Side-chain replacements in a nanobody designed against a Microviridae nonstructural protein

The target is a nonstructural protein from Microviridae sp., possibly a single domain of it, with the sequence: MKNSEKQKSPIQNLYGIYDVKAGRYFPPFTNENHKTAVRAFRSMANSEESLIAKNPEDFRLFHFGDFDPNDGQIDALDQPFHVCDAMDFFREQNPTESTSIEHLIL

The binder is a nanobody of 118 residues, whose starting sequence is: QVQLVESGGGLVQPGGSLRLSCVDSRSGVRYFASNWYRQAPGKERELVAALFISGNTEYADSVKGRFTISRDNAKNTVYLQMRDLKPEDTAVYYCNLESLGDDDPDPWGQGTQVTVSS

Structure prediction before any mutation:
């Protein structure tokens, strides 16, 4: 093994939030994995001043591919991968739901 | 405490099939992702399949076309259907259900052993 490399940053994942009404994505962002990206998206959906919190039915989280911070390479998926919707966090806010009543409470 | 129970493993010949099950005793929990991992002796645990709340799936390249993840919400059960099994699929298989509840640890069960005779 060669010893020429001392440190490399981990590959990141590239995400975007799609605004259904505007027909476009917010500027993309990176995160370590889908779990941390979902957490970030949930935080935005819980902010009282965010457009996402006010209109959760309009926003969807997508995974675009990998981002290598060491050289700036982006390895994009053939098409964006739908991870979750902002509306999914509202269903989480009603934890008494059974398997038969998964419909949203807004 | 562990509340996930994996089952359905066993010894199978190459080319065989198995269906793994994962039952979560917690009620009312919604998951943004339902995952199957595997760990072979001396190797790191690796993601095999994921099913997202969106309905989309991801698979490790080594299992694409052979494995299928699915969920039965009425039974609170996640399945991994494995077909065309190979000796390199030999591992302990674990489920991991990532809740929408953000900060709680996602527990690991004891797993279920899959051995493909070689």
């Amino acid at each position: 093994m060669k010893n020429s490399e001392k440190q490399k940053s981990p590959i990141q994942n590239l995400y975007g939030i799609y605004d259904v009404k505007a027909g476009r994505y917010f500027p993309p962002f990176t995160n370590e994995n889908h779990k941390t990206a979902v957490r970030a998206f949930r935080s935005m959906a819980n902010s009282e001043e965010s457009l996402i919190a006010k209109n959760p039915e309009d926003f969807r989280l997508f995974h675009f591919g990998d981002f290598d911070p060491n050289d700036g390479q982006i390895d994009a998926l053939d098409q964006p991968f739908h991870v979750c919707d902002a509306m999914d966090f509202f269903r989480e806010q009603n934890p008494t739901e059974s398997t038969s009543i998964e419909h949203l409470i807004l | 405490q562990v509340q996930l129970v994996e089952s359905g493993g066993g010894l199978v010949q190459p080319g065989g099939s198995l269906r793994l099950s994962c039952v979560d005793s917690r009620s009312g929990v919604r998951y943004f992702a339902s995952n199957w991992y595997r760990q072979a002796p001396g190797k790191e645990r690796e993601l095999v399949a994921a099913l997202f709340i969106s309905g989309n799936t991801e698979y490790a390249d080594s299992v694409k076309g052979r494995f299928t993840i699915s969920r039965d919400n009425a039974k609170n059960t996640v399945y991994l259907q494995m077909r065309d099994l190979k000796p390199e699929d030999t591992a302990v298989y674990y489920c991991n259900l990532e809740s929408l509840g953000d900060d709680d640890p996602d527990p690991w069960g004891q797993g279920t052993q899959v051995t493909v005779s070689s």

The site on the target joins a helix bearing His34, Lys35, Val38, Arg39 and Arg42, a strand running from Phe81 to Cys84, and a short helical stretch containing Asp88 and Phe89, followed by a loop around Arg91. Residues are numbered sequentially along each chain, without an antibody numbering scheme. All structures and binding effects here are computed, and none is measured. Each variant is built from, and compared with, the best design so far, called the incumbent.

With F32N, N56I and E58W, interaction with the target is predicted to be strongly disfavoured. In the starting binder, Phe32 of CDR1 rests against target His34, Lys35 and Val38. In CDR2, Asn56 hydrogen-bonds to the backbone of target His82, Glu58 hydrogen-bonds to His34, and both lie against Phe81. The variant cannot be placed reliably. Losing an aromatic surface and polar partners could explain this, although the replacements cannot be judged separately.

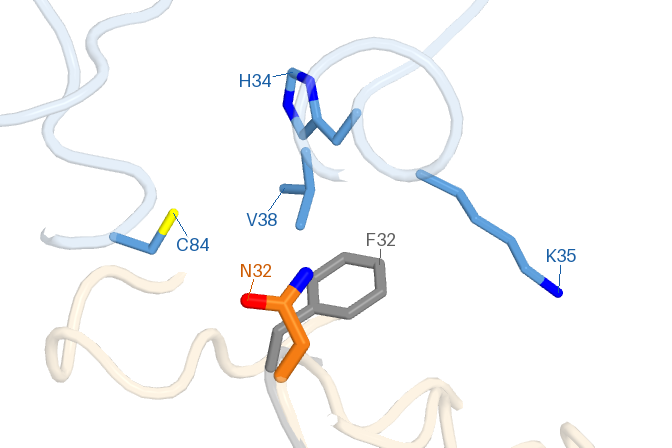
F32N is overlaid on the incumbent's pose near target His34, Lys35 and Val38, with the old side chain gray, the new one orange and target residues blue. Only one of the repeated predictions is pictured each time, with dashes for its possible hydrogen bonds; the text goes by what most predictions agree on, which may be fewer bonds.

Predicted affinity following R30N, F32D and F52Y turns out much lower, and the binding mode becomes uncertain. Binder Arg30 ordinarily hydrogen-bonds to the backbone of target Asp88 and Arg91 and forms a salt bridge with Glu97, while binder Phe52 lies across target His34, Phe81 and Val83. Asparagine lacks arginine's reach and charge, and the other replacements bring polar groups into packed surfaces, so any of them might contribute.

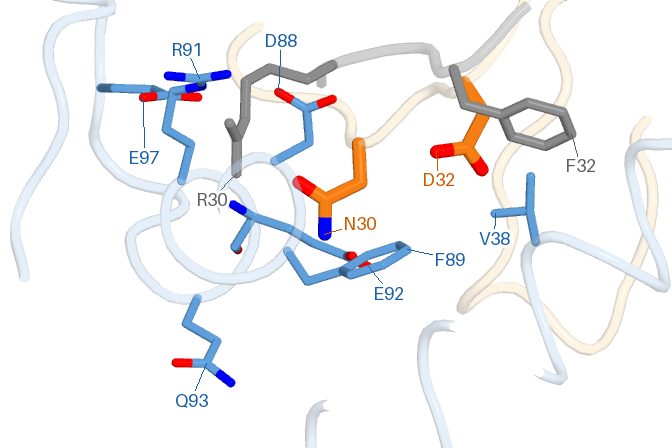
R30N and F32D are overlaid on the incumbent's pose, with target Val38, Asp88, Arg91 and Glu97.

As a result of D104S, computed affinity decreases. Asp104, in the binder's CDR3, only grazes target Lys35, yet the serine variant has no dependable pose. So slight a contact explains little, though the charge may help at a distance or influence the loop's shape.

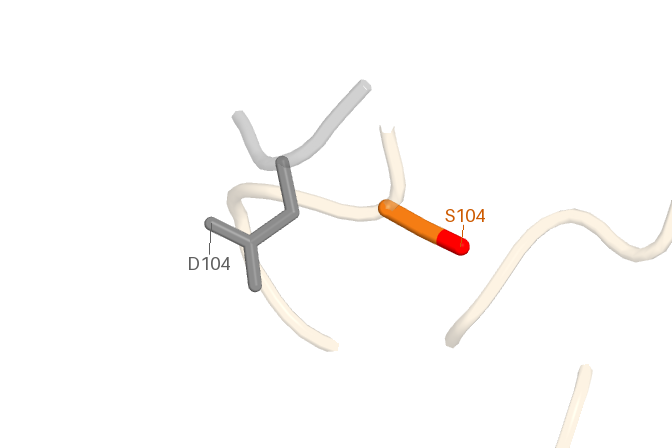
D104S is overlaid on the incumbent's pose, with no target residue close enough to be drawn.

Under L100V, the modelled interaction is disfavoured. Binder Leu100 extends from CDR3 to meet target Asp88 and Phe89, and with valine the complex is no longer well defined. Valine is also hydrophobic, but shorter and branched nearer the backbone, which suggests that reach and shape matter here.

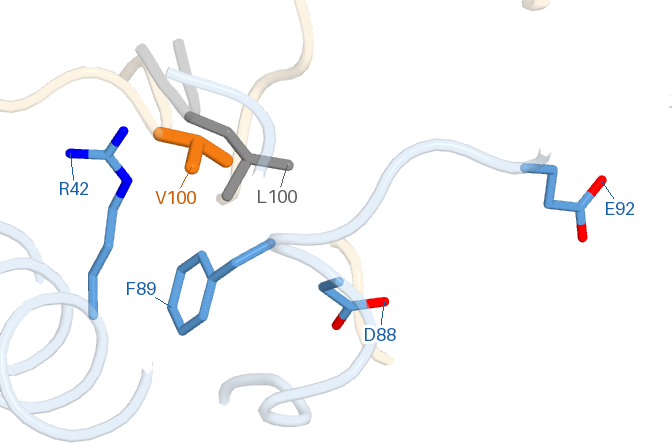
L100V is shown beside target Arg42, Asp88 and Phe89.

Affinity following G28S, L100V and D106N is predicted to be much lower, with no trustworthy placement. Binder Gly28 has no lasting contact with the target, whereas binder Asp106 forms a salt bridge with target Lys35 that neutral asparagine cannot reproduce. The decline exceeds that of L100V alone, implying a further cost from one or both of the added replacements.

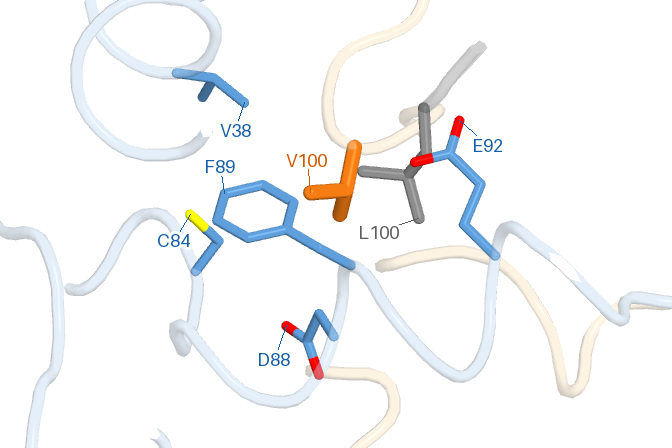
L100V is shown among target Val38, Cys84, Asp88 and Phe89.

As a result of R30K, S54H and D104W, expected affinity falls sharply and the pose is unresolved. Lysine keeps the charge of binder Arg30 but offers fewer ways to hydrogen-bond. Binder Ser54 sits against target His82 and bonds to its backbone, an approach that histidine may be too large to make. Tryptophan meanwhile removes the peripheral charge of binder Asp104.

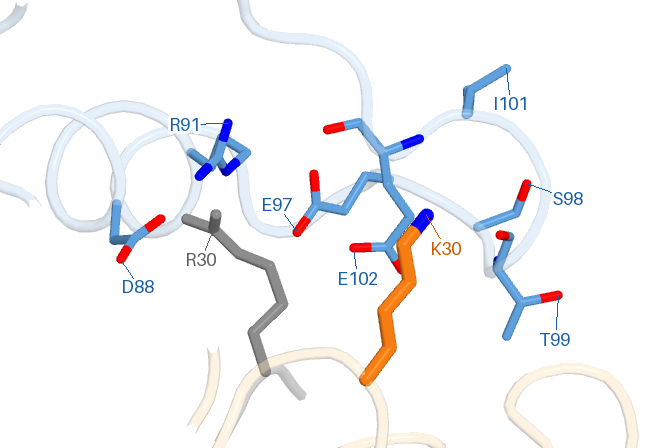
R30K is overlaid on the incumbent's pose near target Asp88, Arg91 and Glu97.

With S54N, T57I and L100V, the computed interaction is heavily disfavoured, and no convincing complex emerges. Binder Thr57 only brushes target Phe81, but asparagine enlarges the serine beside target His82. Since the result is poorer than with the shortened residue 100 alone, the CDR2 replacements probably add a penalty.

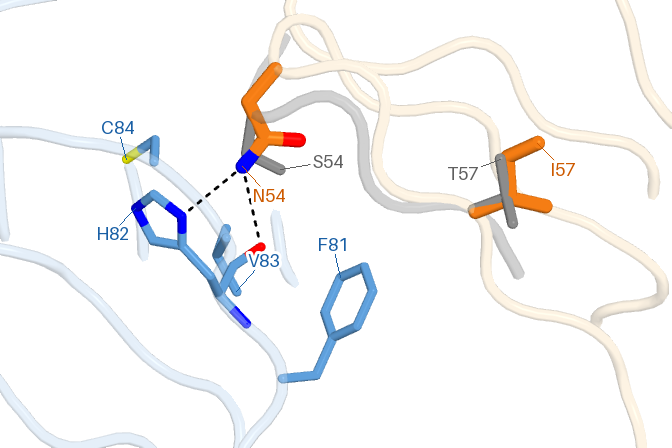
S54N and T57I are shown along the target strand from Phe81 to Cys84.

Modelled affinity following R30Y, E58I and D106Y turns out far lower. Together these remove the charged groups with which the binder engages target Glu97, His34 and Lys35, respectively. The variant has no reliable pose, and the share of each replacement is unknown.

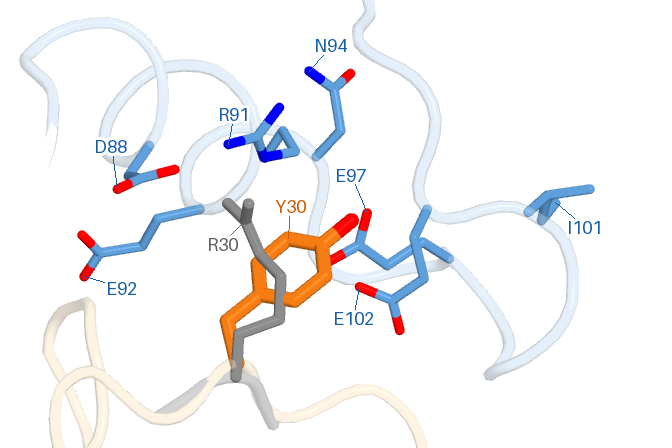
R30Y is overlaid on the incumbent's pose near target Asp88, Arg91 and Glu97.

As a result of L100N, predicted affinity drops steeply and the binder's position becomes doubtful. Asparagine approaches leucine in size but presents a polar amide where leucine meets target Asp88 and Phe89. Taken with the milder loss from valine, this suggests a need for both nonpolar character and adequate length.

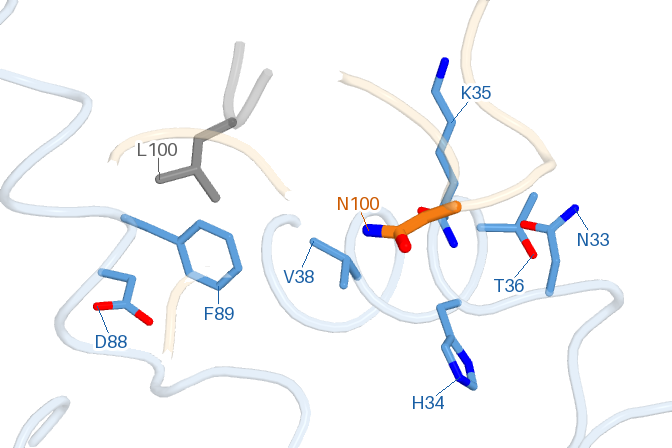
L100N is overlaid on the incumbent's pose, with target Lys35, Val38, Asp88 and Phe89.

Under L100D, D102G and D106S, interaction is expected to be strongly disfavoured, again without a settled pose. Aspartate at binder position 100 would bring like charge close to target Asp88, and serine at 106 forfeits the salt bridge to Lys35. Glycine may also loosen the loop at binder Asp102, which only skims target Lys35 and Arg42. The starting design remains the incumbent.

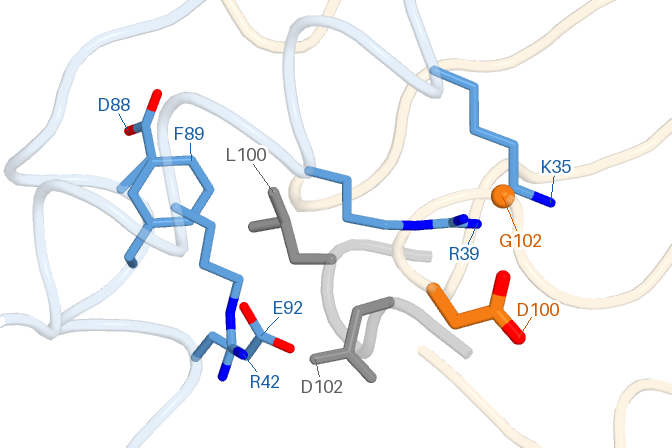
L100D and D102G are overlaid on the incumbent's pose near target Lys35, Arg42, Asp88 and Phe89.

Predicted affinity following E58I alone turns out higher. Isoleucine gives up the hydrogen bond to target His34 but still lies against Phe81, and a hydrocarbon side chain plausibly suits that ring better than a carboxylate does. The pose also shifts, costing binder Arg30 its bond to the backbone of target Arg91 and its packing with Arg91 and Glu92, so the gain may not be purely local. This variant becomes the incumbent, showing that the earlier combination containing E58I had concealed a useful replacement.

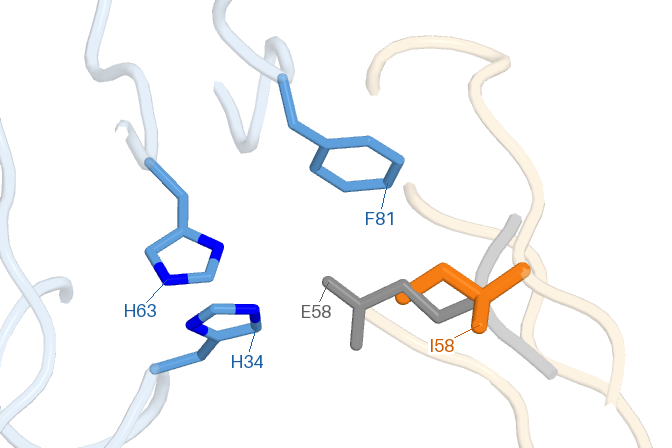
E58I is shown with target His34, His63 and Phe81.

As a result of R30Y, T57R and D106E, computed affinity decreases greatly, leaving no credible pose. In the new incumbent, binder Arg30 and Thr57 make only glancing contact with target Asp88 and Phe81, respectively, while binder Asp106 both packs and pairs with Lys35. Glutamate keeps the charge but extends it farther, which may spoil that fit, although the two bulky companions could equally be responsible.

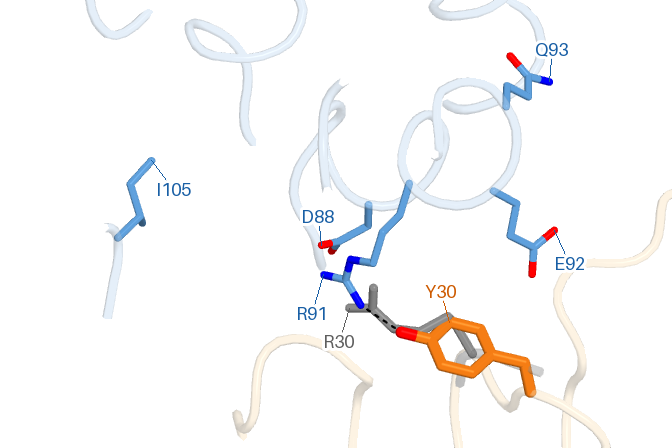
R30Y is shown near target Asp88, Arg91, Glu92 and Gln93.

Under S54T, the predicted interaction is strongly disfavoured, and the binder cannot be positioned with confidence. Threonine retains the hydroxyl of binder Ser54 and adds only a methyl group. The likely inference is that the close approach to the backbone of target His82 leaves little room for branching.

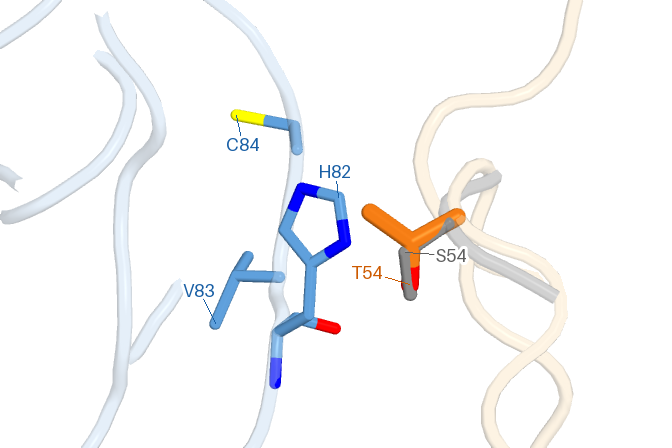
S54T is overlaid on the incumbent's pose beside target His82, Val83 and Cys84.

Affinity following F52I is computed to be much lower. Isoleucine still meets target Phe81 and Val83 but loses the phenylalanine's contact with His34. The pose shifts, and binder Leu100 parts from target Asp88. The broad ring thus appears to span helix and strand in a way that a smaller aliphatic group cannot.

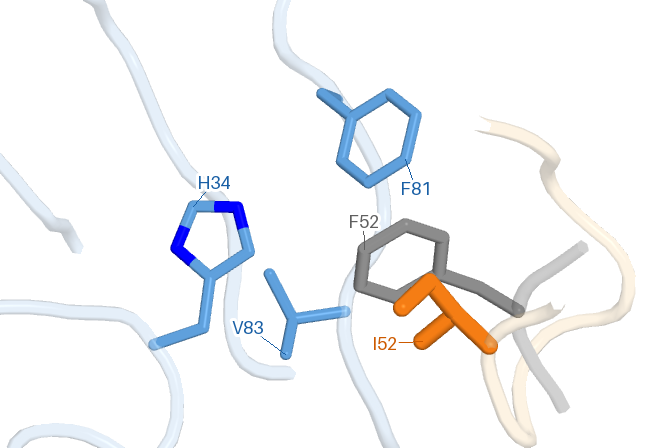
F52I is shown with target His34, Phe81 and Val83.

As a result of I53N, E98G and D102W, modelled affinity falls markedly and the pose is uncertain. Binder Ile53 fits against target Cys84 and Asp88, where asparagine would offer less nonpolar surface. Binder Glu98 lies at the fringe of target Lys35, and binder Asp102 by now forms a salt bridge with Arg42. Lost packing, lost charge and a distorted CDR3 are all possible causes.

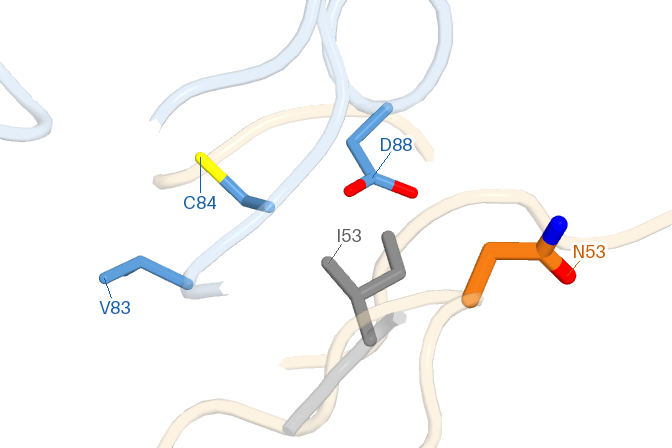
I53N is shown beside target Val83, Cys84 and Asp88.

With S54M, interaction is predicted to be greatly disfavoured, and no dependable arrangement is found. Methionine is unbranched, but it is long and lacks the hydroxyl of the serine that nestles against target His82. As with threonine, and consistent with the histidine and asparagine combinations, added bulk seems poorly tolerated.

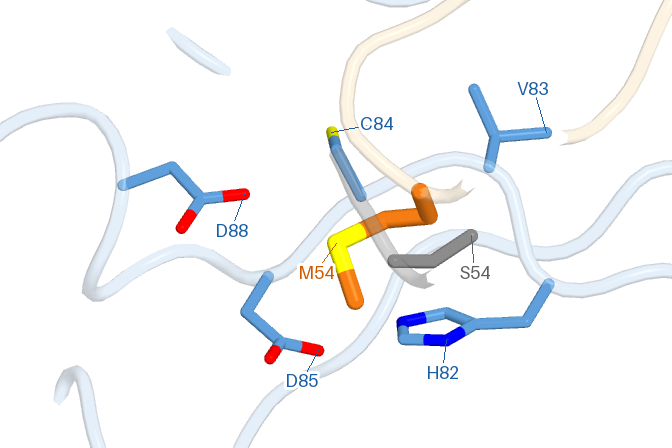
S54M is shown near target His82, Val83, Cys84 and Asp88.

Expected affinity following T57F, D102S and D103N turns out higher, and all three are carried into the new incumbent. The contacts offer little explanation. Binder Phe57 merely brushes target Phe81, as threonine did. Binder Ser102 surrenders the salt bridge to target Arg42 and only skims Arg39 and Arg42. Binder residue 103, paired with Arg39 in the starting design, has no persistent contact before or after this replacement. Reduced repulsion within the acidic CDR3 is conceivable, but no single replacement can be credited.

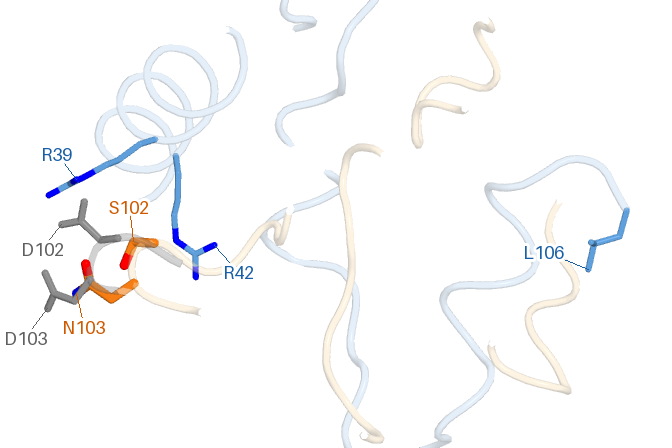
D102S and D103N are shown with target Arg39, Arg42 and Leu106.

As a result of S54T, F57T and S102D, predicted affinity decreases sharply, without a reliable pose. The latter two undo recent replacements at the edge of the interface, while threonine displaces a binder serine that now contacts target Val83 as well as His82. Its earlier effect in isolation makes S54T the leading suspect.

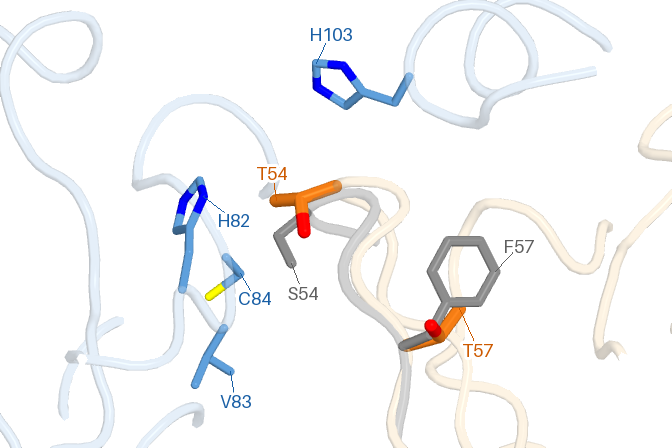
S54T and F57T are overlaid on the incumbent's pose near target His82, Val83 and Cys84.

Under F57W, E98D and D106Y, the modelled interaction is strongly disfavoured and its geometry unclear. Binder Phe57 and Glu98 are marginal contacts with target Phe81 and Lys35, whereas tyrosine abolishes the salt bridge from binder Asp106 to Lys35. Every variant altering Asp106 fares badly, though none alters it alone.

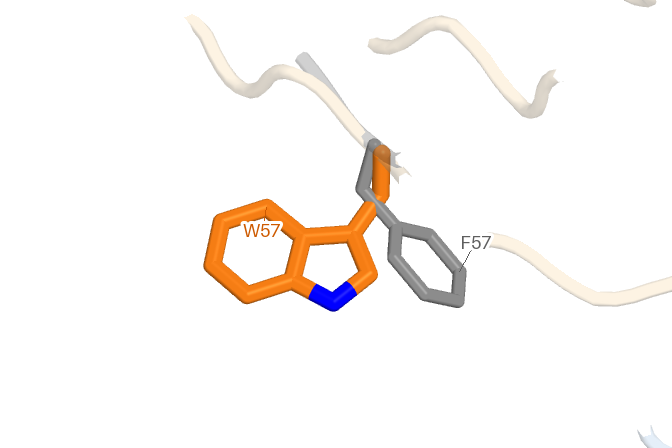
F57W is overlaid on the incumbent's pose, with no target residue near enough to be drawn.

The best design overall therefore carries T57F, E58I, D102S and D103N. It is predicted to bind far better than the starting nanobody, with moderate confidence in its interface, and its sequence is: QVQLVESGGGLVQPGGSLRLSCVDSRSGVRYFASNWYRQAPGKERELVAALFISGNFIYADSVKGRFTISRDNAKNTVYLQMRDLKPEDTAVYYCNLESLGSNDPDPWGQGTQVTVSS

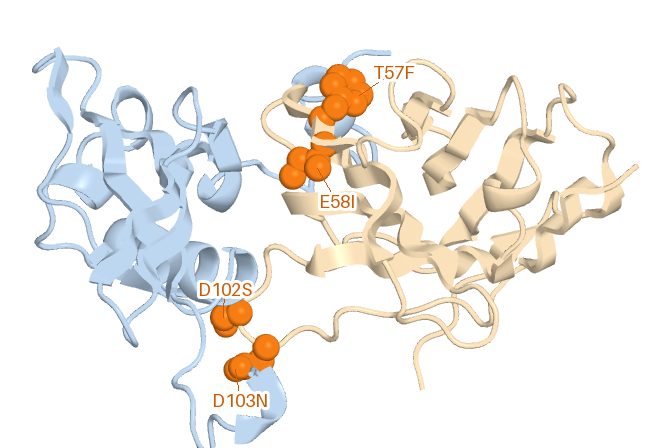
The final complex is shown with the target pale blue, the binder pale orange and the side chains that differ from the start as orange spheres.

The predictions favour a binder whose CDR2 fits closely along the target strand. This calls for an aromatic ring at binder position 52 spanning target His34, Phe81 and Val83, a small serine at 54 bonding to the His82 backbone, and isoleucine in preference to glutamate at 58 beside Phe81. In CDR3, they favour leucine at 100 against target Asp88 and Phe89, with the backbone of binder Ser99 and Leu100 hydrogen-bonding to target Lys35 and Arg42, respectively.

On less direct evidence, they also favour keeping binder Phe32 against the target helix, Ile53 against Cys84, Asn56 at the His82 backbone, Arg30 at the Asp88 backbone and Asp106 paired with Lys35. Negative charge appears dispensable at binder positions 102 and 103, at least alongside Phe57, while Asp104 seems worth retaining. The replacements to avoid, according to these predictions, are those that enlarge position 54, exchange the ring at 52 for a smaller aliphatic group, or make position 100 shorter or polar.